Student: The target is a conserved domain protein from Actinomyces, with the sequence: MLSATNLTALDDARLRFIIGAHQVRAPGDLEAYFHWAGDAFTDGQVIDTITPKRGSQSERDKSRKAEPVWDPHTHPGSWRAVWVYSKKRAARDNQTLTAQTNRARAVIAGEKHPKGTRFVTVHQGDQVLDEASIARARSLVGLKGYVTNIPSRLMGAAEVVSSYHELWHVEQSFADEQARPESPPRLPPHP

The starting minibinder is: MSSKREIILKIKKILKELSSGDGIPAMIISPDGRPVPPTLNPDDYDYSEEDIDVIAEVLKIMLGKDSDVSKEELKEGLRELIEERKKQ

The two are predicted to dock like this:
Amino acid sequence: MLSATNLTALDDARLRFIIGAHQVRAPGDLEAYFHWAGDAFTDGQVIDTITPKRGSQSERDKSRKAEPVWDPHTHPGSWRAVWVYSKKRAARDNQTLTAQTNRARAVIAGEKHPKGTRFVTVHQGDQVLDEASIARARSLVGLKGYVTNIPSRLMGAAEVVSSYHELWHVEQSFADEQARPESPPRLPPHP
Amino acid sequence: MSSKREIILKIKKILKELSSGDGIPAMIISPDGRPVPPTLNPDDYDYSEEDIDVIAEVLKIMLGKDSDVSKEELKEGLRELIEERKKQ
């Protein structure tokens, strides 16, 4: 990942960026969405919000009813974050999680060597399955984040995603632009 | 005072940071709105001289005030890296 200093330096030079973000950011970035909607995502759903800069004390209101609209003056401790859900990605993520969980079970049963195995934890000296971590990972399947300093008045959230994918010739970038007869659901929670 | 080899090593280090470290590519948007991927992968993108100029500017900013490497030295290093990767 790019360092916070490097992103700030790019922003100070008025250079715009879009970078990918891992699912581990989603619980914090989508706190309002998860609170009001849970894990009920629609294929192709796009959610526009903020994410704290590394080392920043940017806090979100715990009682918020909607994801905030990023603005560099209102949110100086944050970048813009665009989150997308994909059923195709969720299927791949679920297959990966199932394989990782089965490997963890084999380690606990002594069938494989215990070499830095995801979802294996220690409880009272015994190796056990980390069921809480598995459940958290399953709630995040299908999500992909994009971090940017491009304000929404210049580029909408769907355009941030499609601009990123144009360079990779990903099937979704071209097919999604043509296969969506209406705008994707814009489901940041509203008060 | 940096040799060409030292400049190319500095470029590679910064480009790795711009790739988000986990192989997730970053994208820089030029001032005229064109996306410019800093991965320097000629199989994925055809880099123009204008694209190289944008990437060199990013590199100059990220090297900071302590570096005496010029933007033109960075552009030459970028051209050399792109050509080397085309041969692979």
């Amino acid at each position: 990942m790019l360092s916070a200093t490097n992103l700030t330096a790019l922003d100070d030079a008025r250079l715009r960026f879009i970078i990918g973000a891992h699912q581990v950011r989603a619980p914090g970035d989508l706190e309002a969405y998860f609170h009001w909607a849970g894990d009920a995502f629609t294929d192709g759903q796009v959610i526009d919000t903020i994410t704290p800069k590394r080392g920043s004390q940017s806090e979100r209101d715990k009682s918020r009813k909607a994801e905030p609209v990023w603005d560099p003056h209102t949110h100086p401790g944050s970048w813009r974050a665009v989150w997308v859900y994909s059923k195709k990605r969720a299927a791949r993520d679920n297959q990966t999680l199932t394989a990782q969980t089965n490997r963890a079970r084999a380690v606990i049963a002594g069938e494989k060597h215990p070499k830095g195995t995801r979802f294996v934890t220690v409880h009272q000296g015994d190796q056990v399955l980390d069921e809480a971590s598995i459940a958290r990972a399953r709630s995040l399947v299908g999500l992909k984040g994009y971090v940017t300093n491009i304000p929404s008045r210049l580029m909408g959230a769907a355009e941030v995603v499609s601009s990123y994918h144009e360079l990779w010739h990903v099937e979704q970038s071209f097919a999604d632009e043509q296969a969506r007869p209406e705008s994707p659901p814009r489901l940041p929670p509203h008060p | 005072m940096s040799s060409k080899r030292e400049i190319i090593l500095k470029i590679k280090k910064i480009l790795k940071e711009l790739s988000s470290g986990d192989g997730i590519p970053a994208m820089i948007i030029s001032p005229d709105g064109r996306p410019v991927p800093p991965t320097l992968n000629p199989d994925d993108y055809d880099y123009s001289e204008e694209d190289i100029d944008v990437i060199a500017e990013v590199l100059k900013i990220m090297l900071g005030k302590d570096s005496d490497v010029s933007k033109e030295e960075l552009k030459e290093g970028l051209r050399e890296l792109i050509e080397e990767r085309k041969k692979q």

Tutor: Every structure and outcome here is computed, and none has been checked by experiment.

Student: What does the binder mutation A26Y do?

Tutor: It is predicted to be tolerated, with no real gain, so the starting design stays. Ala26, in a loop, rests against target Ile19. Tyrosine keeps that contact, reaches target Leu2 and makes a backbone hydrogen bond to Trp168. However, the binder shifts and its Tyr45 leaves target Leu167, which may offset the additions.

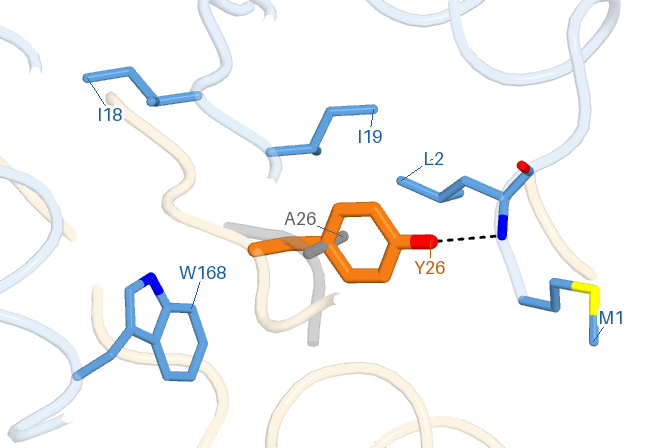
A26Y is shown with the old side chain gray, the new one orange and target residues, including Leu2, Ile19 and Trp168, blue. In every panel, a dashed line is a polar contact in that particular model; the discussion ignores those that don't recur across predictions.

Student: And E17L, in the first helix?

Tutor: Predicted binding is about the same, and the mutation is not kept. Glu17 hydrogen-bonds to target Asn6, which a leucine side chain cannot do. The variant cannot be placed reliably, so its contacts are unknown.

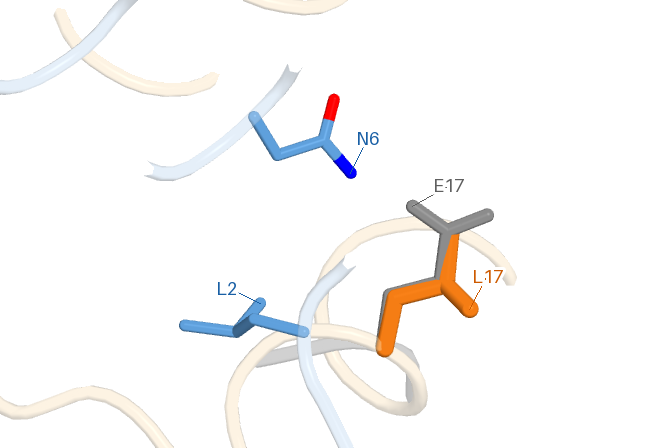
E17L is laid onto the earlier pose, near target Leu2 and Asn6.

Student: What about M27E with M62F?

Tutor: The pair is predicted to impair binding and is dropped. Binder Met27 pairs its strand backbone with target Ile18 and lies against Ile18, Tyr164 and Leu167, while Met62, in the second helix, meets target Asn6. A charge probably suits Met27's greasy surroundings poorly, but the new arrangement is uncertain and either mutation could be responsible.

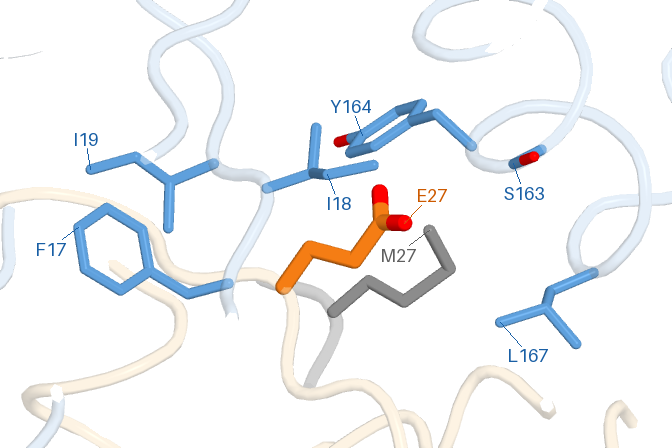
M27E is laid onto the earlier pose, among target Ile18, Tyr164 and Leu167.

Student: How do the loop mutations P25M and T39S fare?

Tutor: They leave predicted binding essentially unchanged and are set aside. Like the proline, Met25 makes a backbone hydrogen bond to target Tyr164 and sits against Trp168. Serine, lacking Thr39's methyl group, loses that position's contact with target Trp168, and binder Tyr45 leaves target Leu167 as the pose moves.

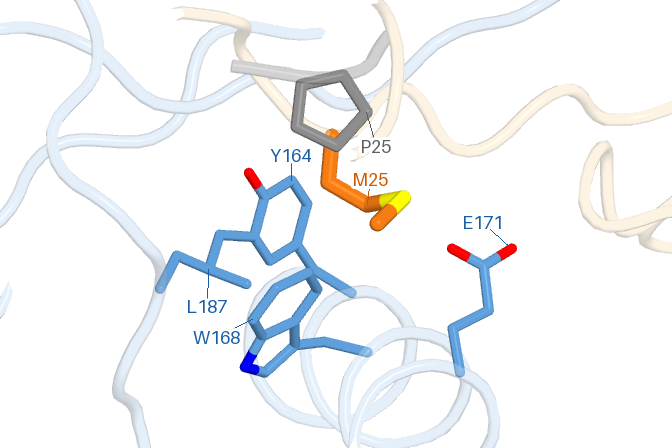
P25M is shown beside target Tyr164 and Trp168.

Student: And I29V with D44E?

Tutor: This variant scores level with the start, which remains the reference. Binder Ile29 pairs its backbone with target Arg16 and lies against it, whereas the smaller valine only grazes Leu15 and Arg16. The longer Glu44 reaches target Val170, where aspartate had no lasting contact. Gains and losses elsewhere in the shifted pose seem to cancel.

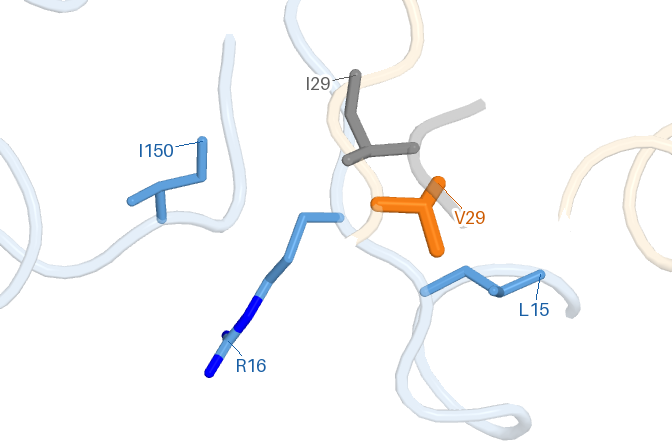
I29V is shown near target Leu15, Arg16 and Ile150.

Student: What happens with G21E?

Tutor: Predicted binding is stronger, making this the best design so far. Neither residue at this loop position holds a lasting target contact, so the effect looks indirect, perhaps through a less flexible loop. The binder resettles: Gly33 pairs its backbone with target Leu187, Arg34 meets target Arg186, and Ile61 reaches target Leu10. Binder Tyr45 and Met62 lose their contacts.

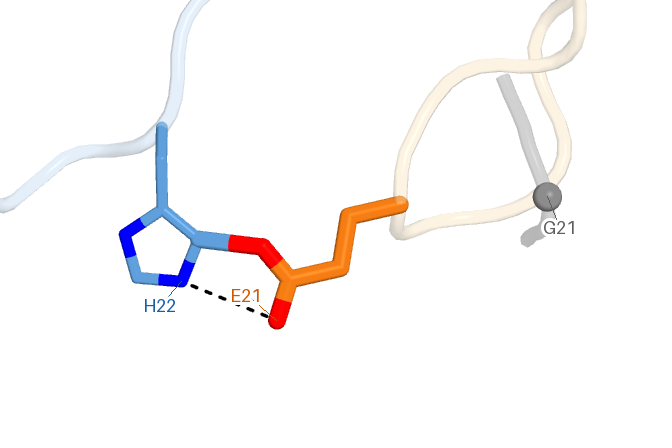
G21E is shown near target His22, with the old binder laid onto the new pose.

Student: With Glu21 in place, what does A26V do?

Tutor: It is predicted to be tolerated but is not adopted. Ala26 now only brushes target Ile18, Ile19 and Tyr164. Valine fits against Leu2 and Ile19, and binder Pro37 gains contact with target Leu167. As with tyrosine, extra bulk here brings no clear benefit.

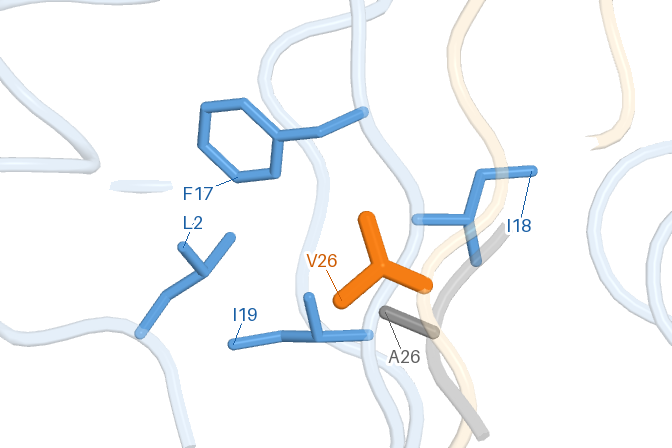
A26V is shown beside target Leu2 and Ile19.

Student: What about I61Q, in the second helix?

Tutor: It is predicted to destabilize the complex, so Ile61 stays. The isoleucine nestles against Ala9 and Leu10 on a target helix. A polar amide probably suits that nonpolar patch poorly, though the variant has no dependable pose to confirm this.

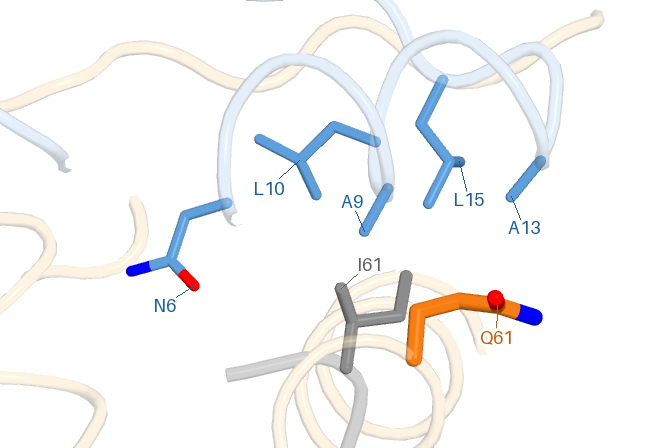
I61Q is shown facing target Ala9, Leu10 and Ala13.

Student: And E57L with V58A, on the same helix?

Tutor: Together they score below the best design so far and are discarded. Binder Glu57 skims target Leu15, and Val58 rests on target Leu10. Alanine may leave a gap there, but the variant's placement is uncertain and the two effects cannot be separated.

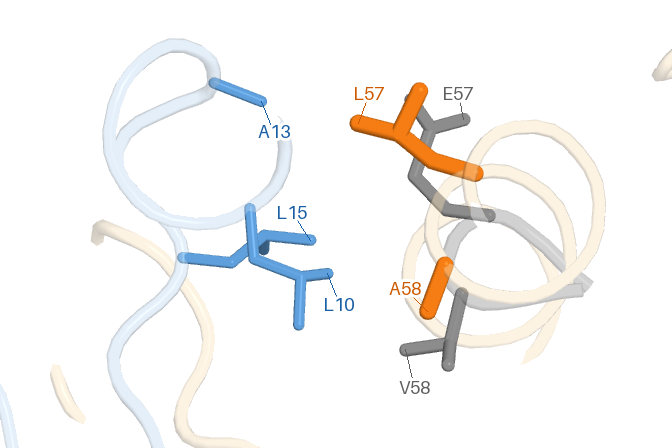
V58A and E57L are shown near target Leu10, Ala13 and Leu15.

Student: What does P35H do in the second strand?

Tutor: Predicted binding is weaker, and Pro35 is retained. Its compact, nonpolar ring lies on target Leu167, while histidine only grazes Ser163 and Glu166. Binder Pro37 picks up Leu167, apparently without making up the loss.

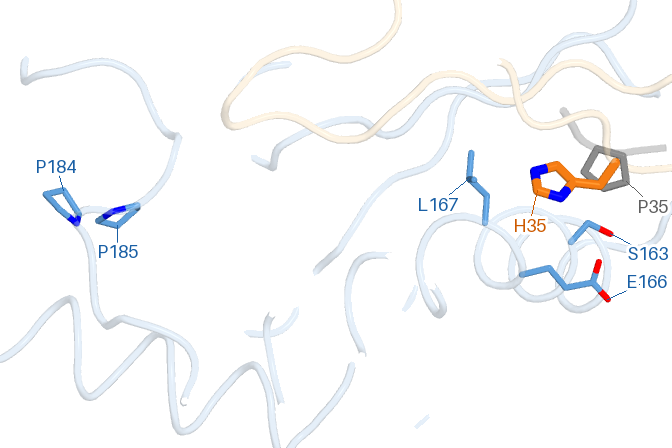
P35H is shown near target Ser163, Glu166 and Leu167.

Student: Back at position 61, what about I61R?

Tutor: Arginine is predicted to be damaging and is not kept. It replaces the isoleucine on target Ala9 and Leu10, and again no reliable pose emerges. Taken with glutamine, this suggests that the patch prefers a hydrophobic partner.

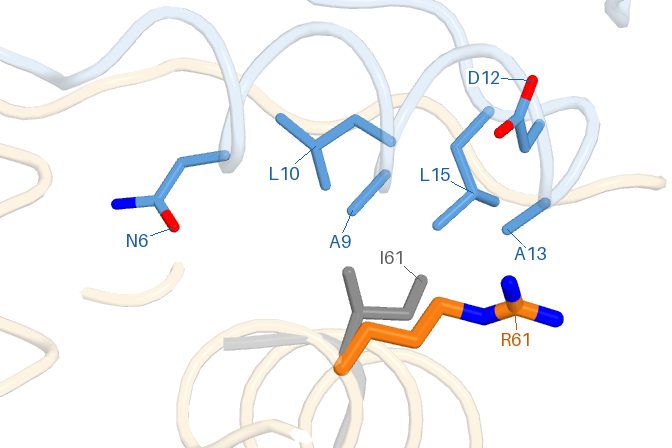
I61R is shown near target Ala9, Leu10, Asp12 and Ala13.

Student: How do S20D and I24E turn out?

Tutor: Predicted binding is far stronger, and both loop mutations join the best design so far. Ser20 had no lasting contact, but Asp20 lies against target Gly20 and forms a salt bridge with Lys144. Ile24 merely leaned on that lysine; Glu24 forms a salt bridge with it while keeping the packing and backbone hydrogen bond to target Tyr164. Binder Asp22 also gains a salt bridge to target Arg92, and binder Glu17 a backbone hydrogen bond to target Met1. Matching acids to this basic patch probably explains the gain, though neither mutation can take sole credit.

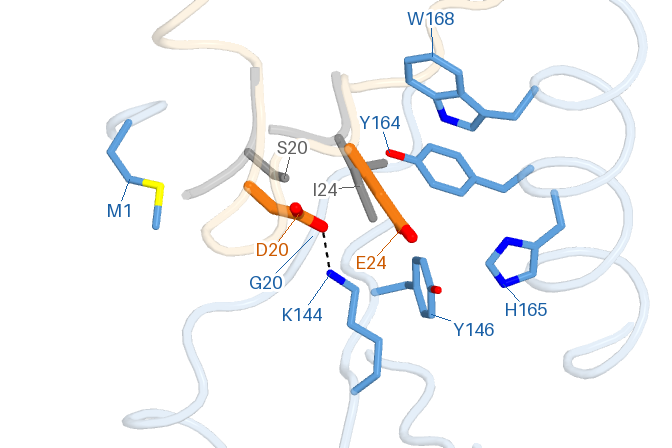
I24E and S20D are shown around target Gly20, Lys144 and Tyr164.

Student: What follows from I28D with D44A?

Tutor: The pair is predicted to impair binding severely and is dropped. Binder Ile28 lightly touches target Arg16 and Phe17, and Asp44 now contacts target Val170. Aspartate is a poor strand former and could disturb the pairing between the proteins, but without a trustworthy pose or separate mutations, that remains a guess.

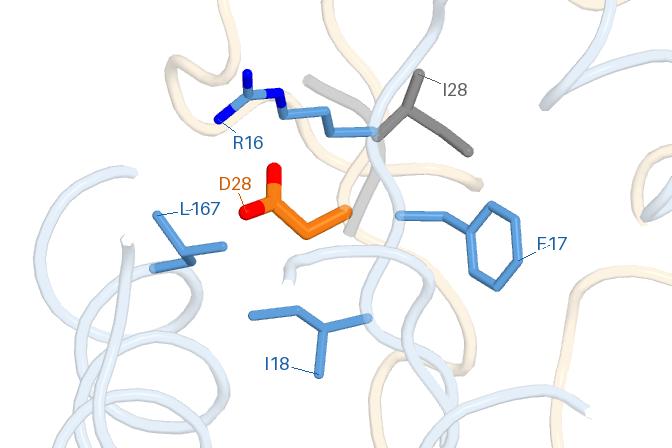
I28D is shown beside target Arg16, Phe17 and Ile18.

Student: And Y45P?

Tutor: It makes no appreciable difference to predicted binding, so tyrosine stays. In the current pose, neither residue at this loop position has a persistent target contact, so there is probably little to lose.

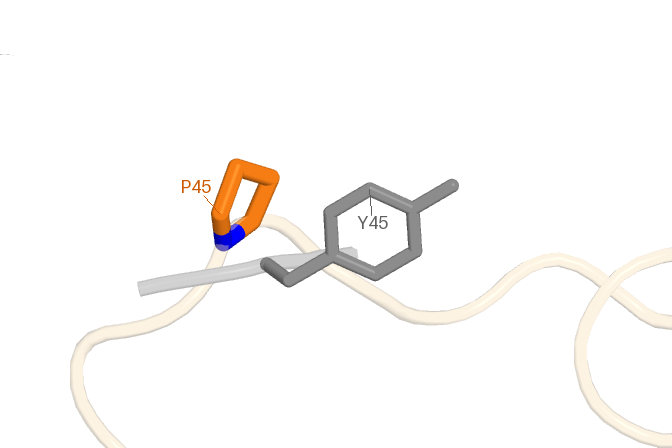
Y45P is shown with no target residue close enough to draw.

Student: What about E21N with E24I?

Tutor: This variant scores far below the best design so far and is set aside. Glu21 brushes target residues including His22 and Arg89, while asparagine brushes Leu2, Ile19 and Gly20 instead. Ile24 still lies against target Lys144 and Tyr164, but the salt bridge and backbone hydrogen bond are gone. Binder Asp20 also loses its bridge to Lys144. The acidic loop seems to work as a unit, and either mutation could contribute to the drop.

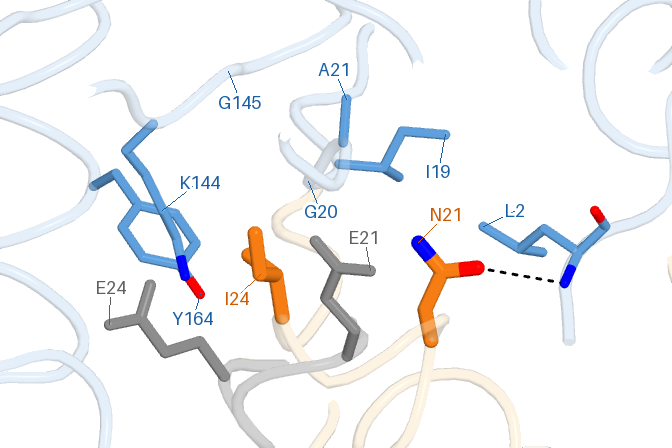
E24I and E21N are shown near target Ile19, Gly20, Lys144 and Tyr164.

Student: And E21G by itself?

Tutor: Predicted binding is weaker, so Glu21 stays. Glycine gives up the glutamate's light contacts, and its neighbours suffer too: binder Asp20 loses target Gly20 and Lys144, and binder Asp22 loses its salt bridge to target Arg89. This fits the idea that Glu21 helps position the loop.

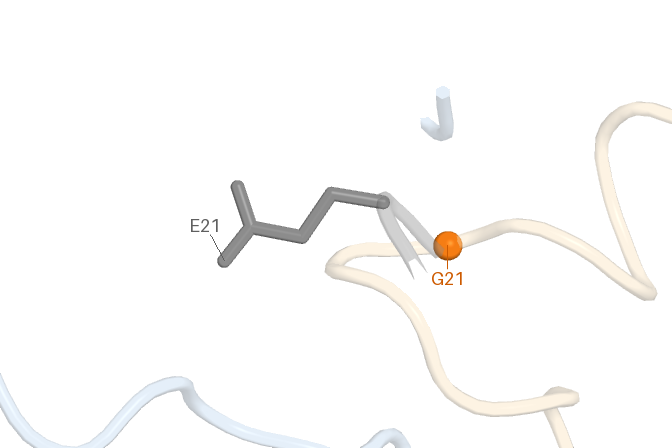
E21G is shown with the old binder laid onto the new pose and no target residue close enough to draw.

Student: What does P38M do?

Tutor: It is predicted to stabilize the complex and is carried forward. Neither residue at this loop position has a lasting target contact, so local contacts do not explain the result. Elsewhere, binder Ile28 settles against target Leu15 and Phe17, and Ile29 reaches target Ile150, while Met27 loses its packing against target Ile18. Removing the proline may let the strand seat differently.

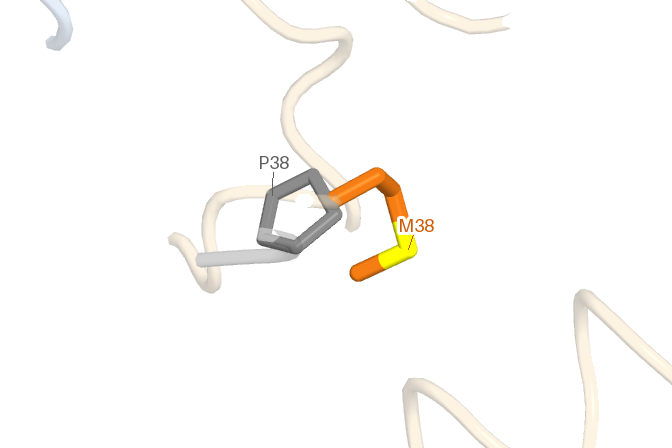
P38M is shown with no target residue close enough to draw.

Student: And D32S?

Tutor: It is predicted to be tolerated, without benefit, and is not kept. Asp32, in a loop, only skims target Arg186 and Leu187, and serine makes no lasting contact. Binder Pro25 and Met27 lose their packing on target Trp168 and Leu167, respectively, at little apparent cost.

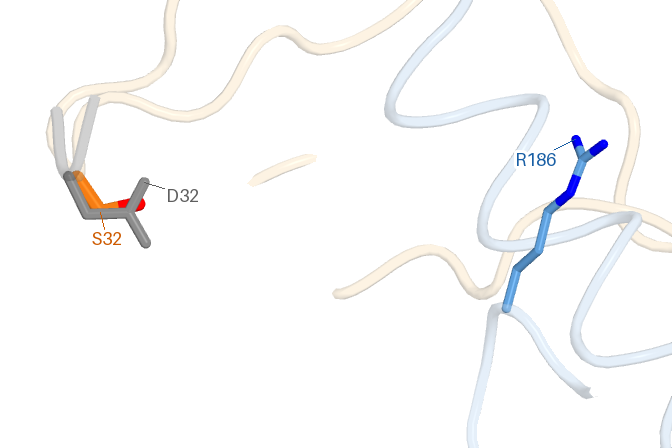
D32S is shown near target Arg186.

Student: Which design is best overall?

Tutor: The one carrying S20D, G21E, I24E and P38M. It scores far above the start, and its interface is predicted with confidence. Its sequence is: MSSKREIILKIKKILKELSDEDGEPAMIISPDGRPVPMTLNPDDYDYSEEDIDVIAEVLKIMLGKDSDVSKEELKEGLRELIEERKKQ

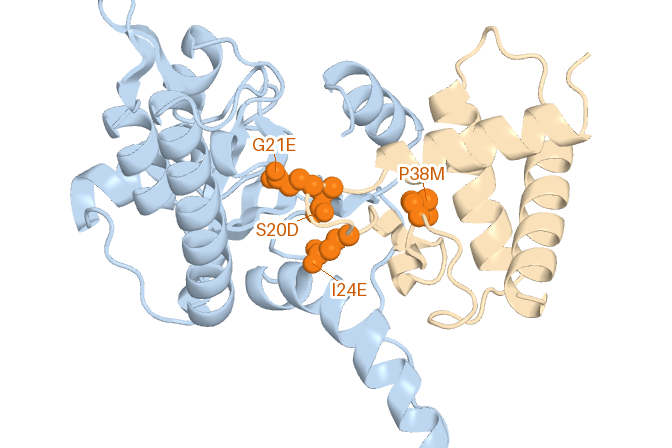
The final complex is shown with the target pale blue, the binder pale orange and the side chains that differ from the start as orange spheres.

Student: So what does this target want from a binder?

Tutor: The predictions favor an acidic loop facing the target's basic patch. Binder Asp20 and Glu24 form salt bridges with target Lys144, and Asp22 with Arg89, Arg92 and Lys144. Binder Glu21 hydrogen-bonds to target His22 in the final model and seems to support the loop.

They also favor a hydrophobic strand, with binder Met27 and Ile29 pairing their backbones with target Ile18 and Arg16, and Ile28 covering target Leu15 and Phe17. Nonpolar side chains complete the interface: binder Pro35 on target Leu167, and binder Val58 and Ile61 on the target helix around Leu10. Methionine is preferred over proline at binder position 38, apparently indirectly.

The predictions argue against glutamine or arginine at binder position 61, histidine at 35 and glycine at 21. Acids at 27 or 28, alanine at 58 and removal of the charge at 24 also look risky, though each appears only alongside another mutation. Extra bulk at 26 and the mutations tried at 32 and 45 make little predicted difference.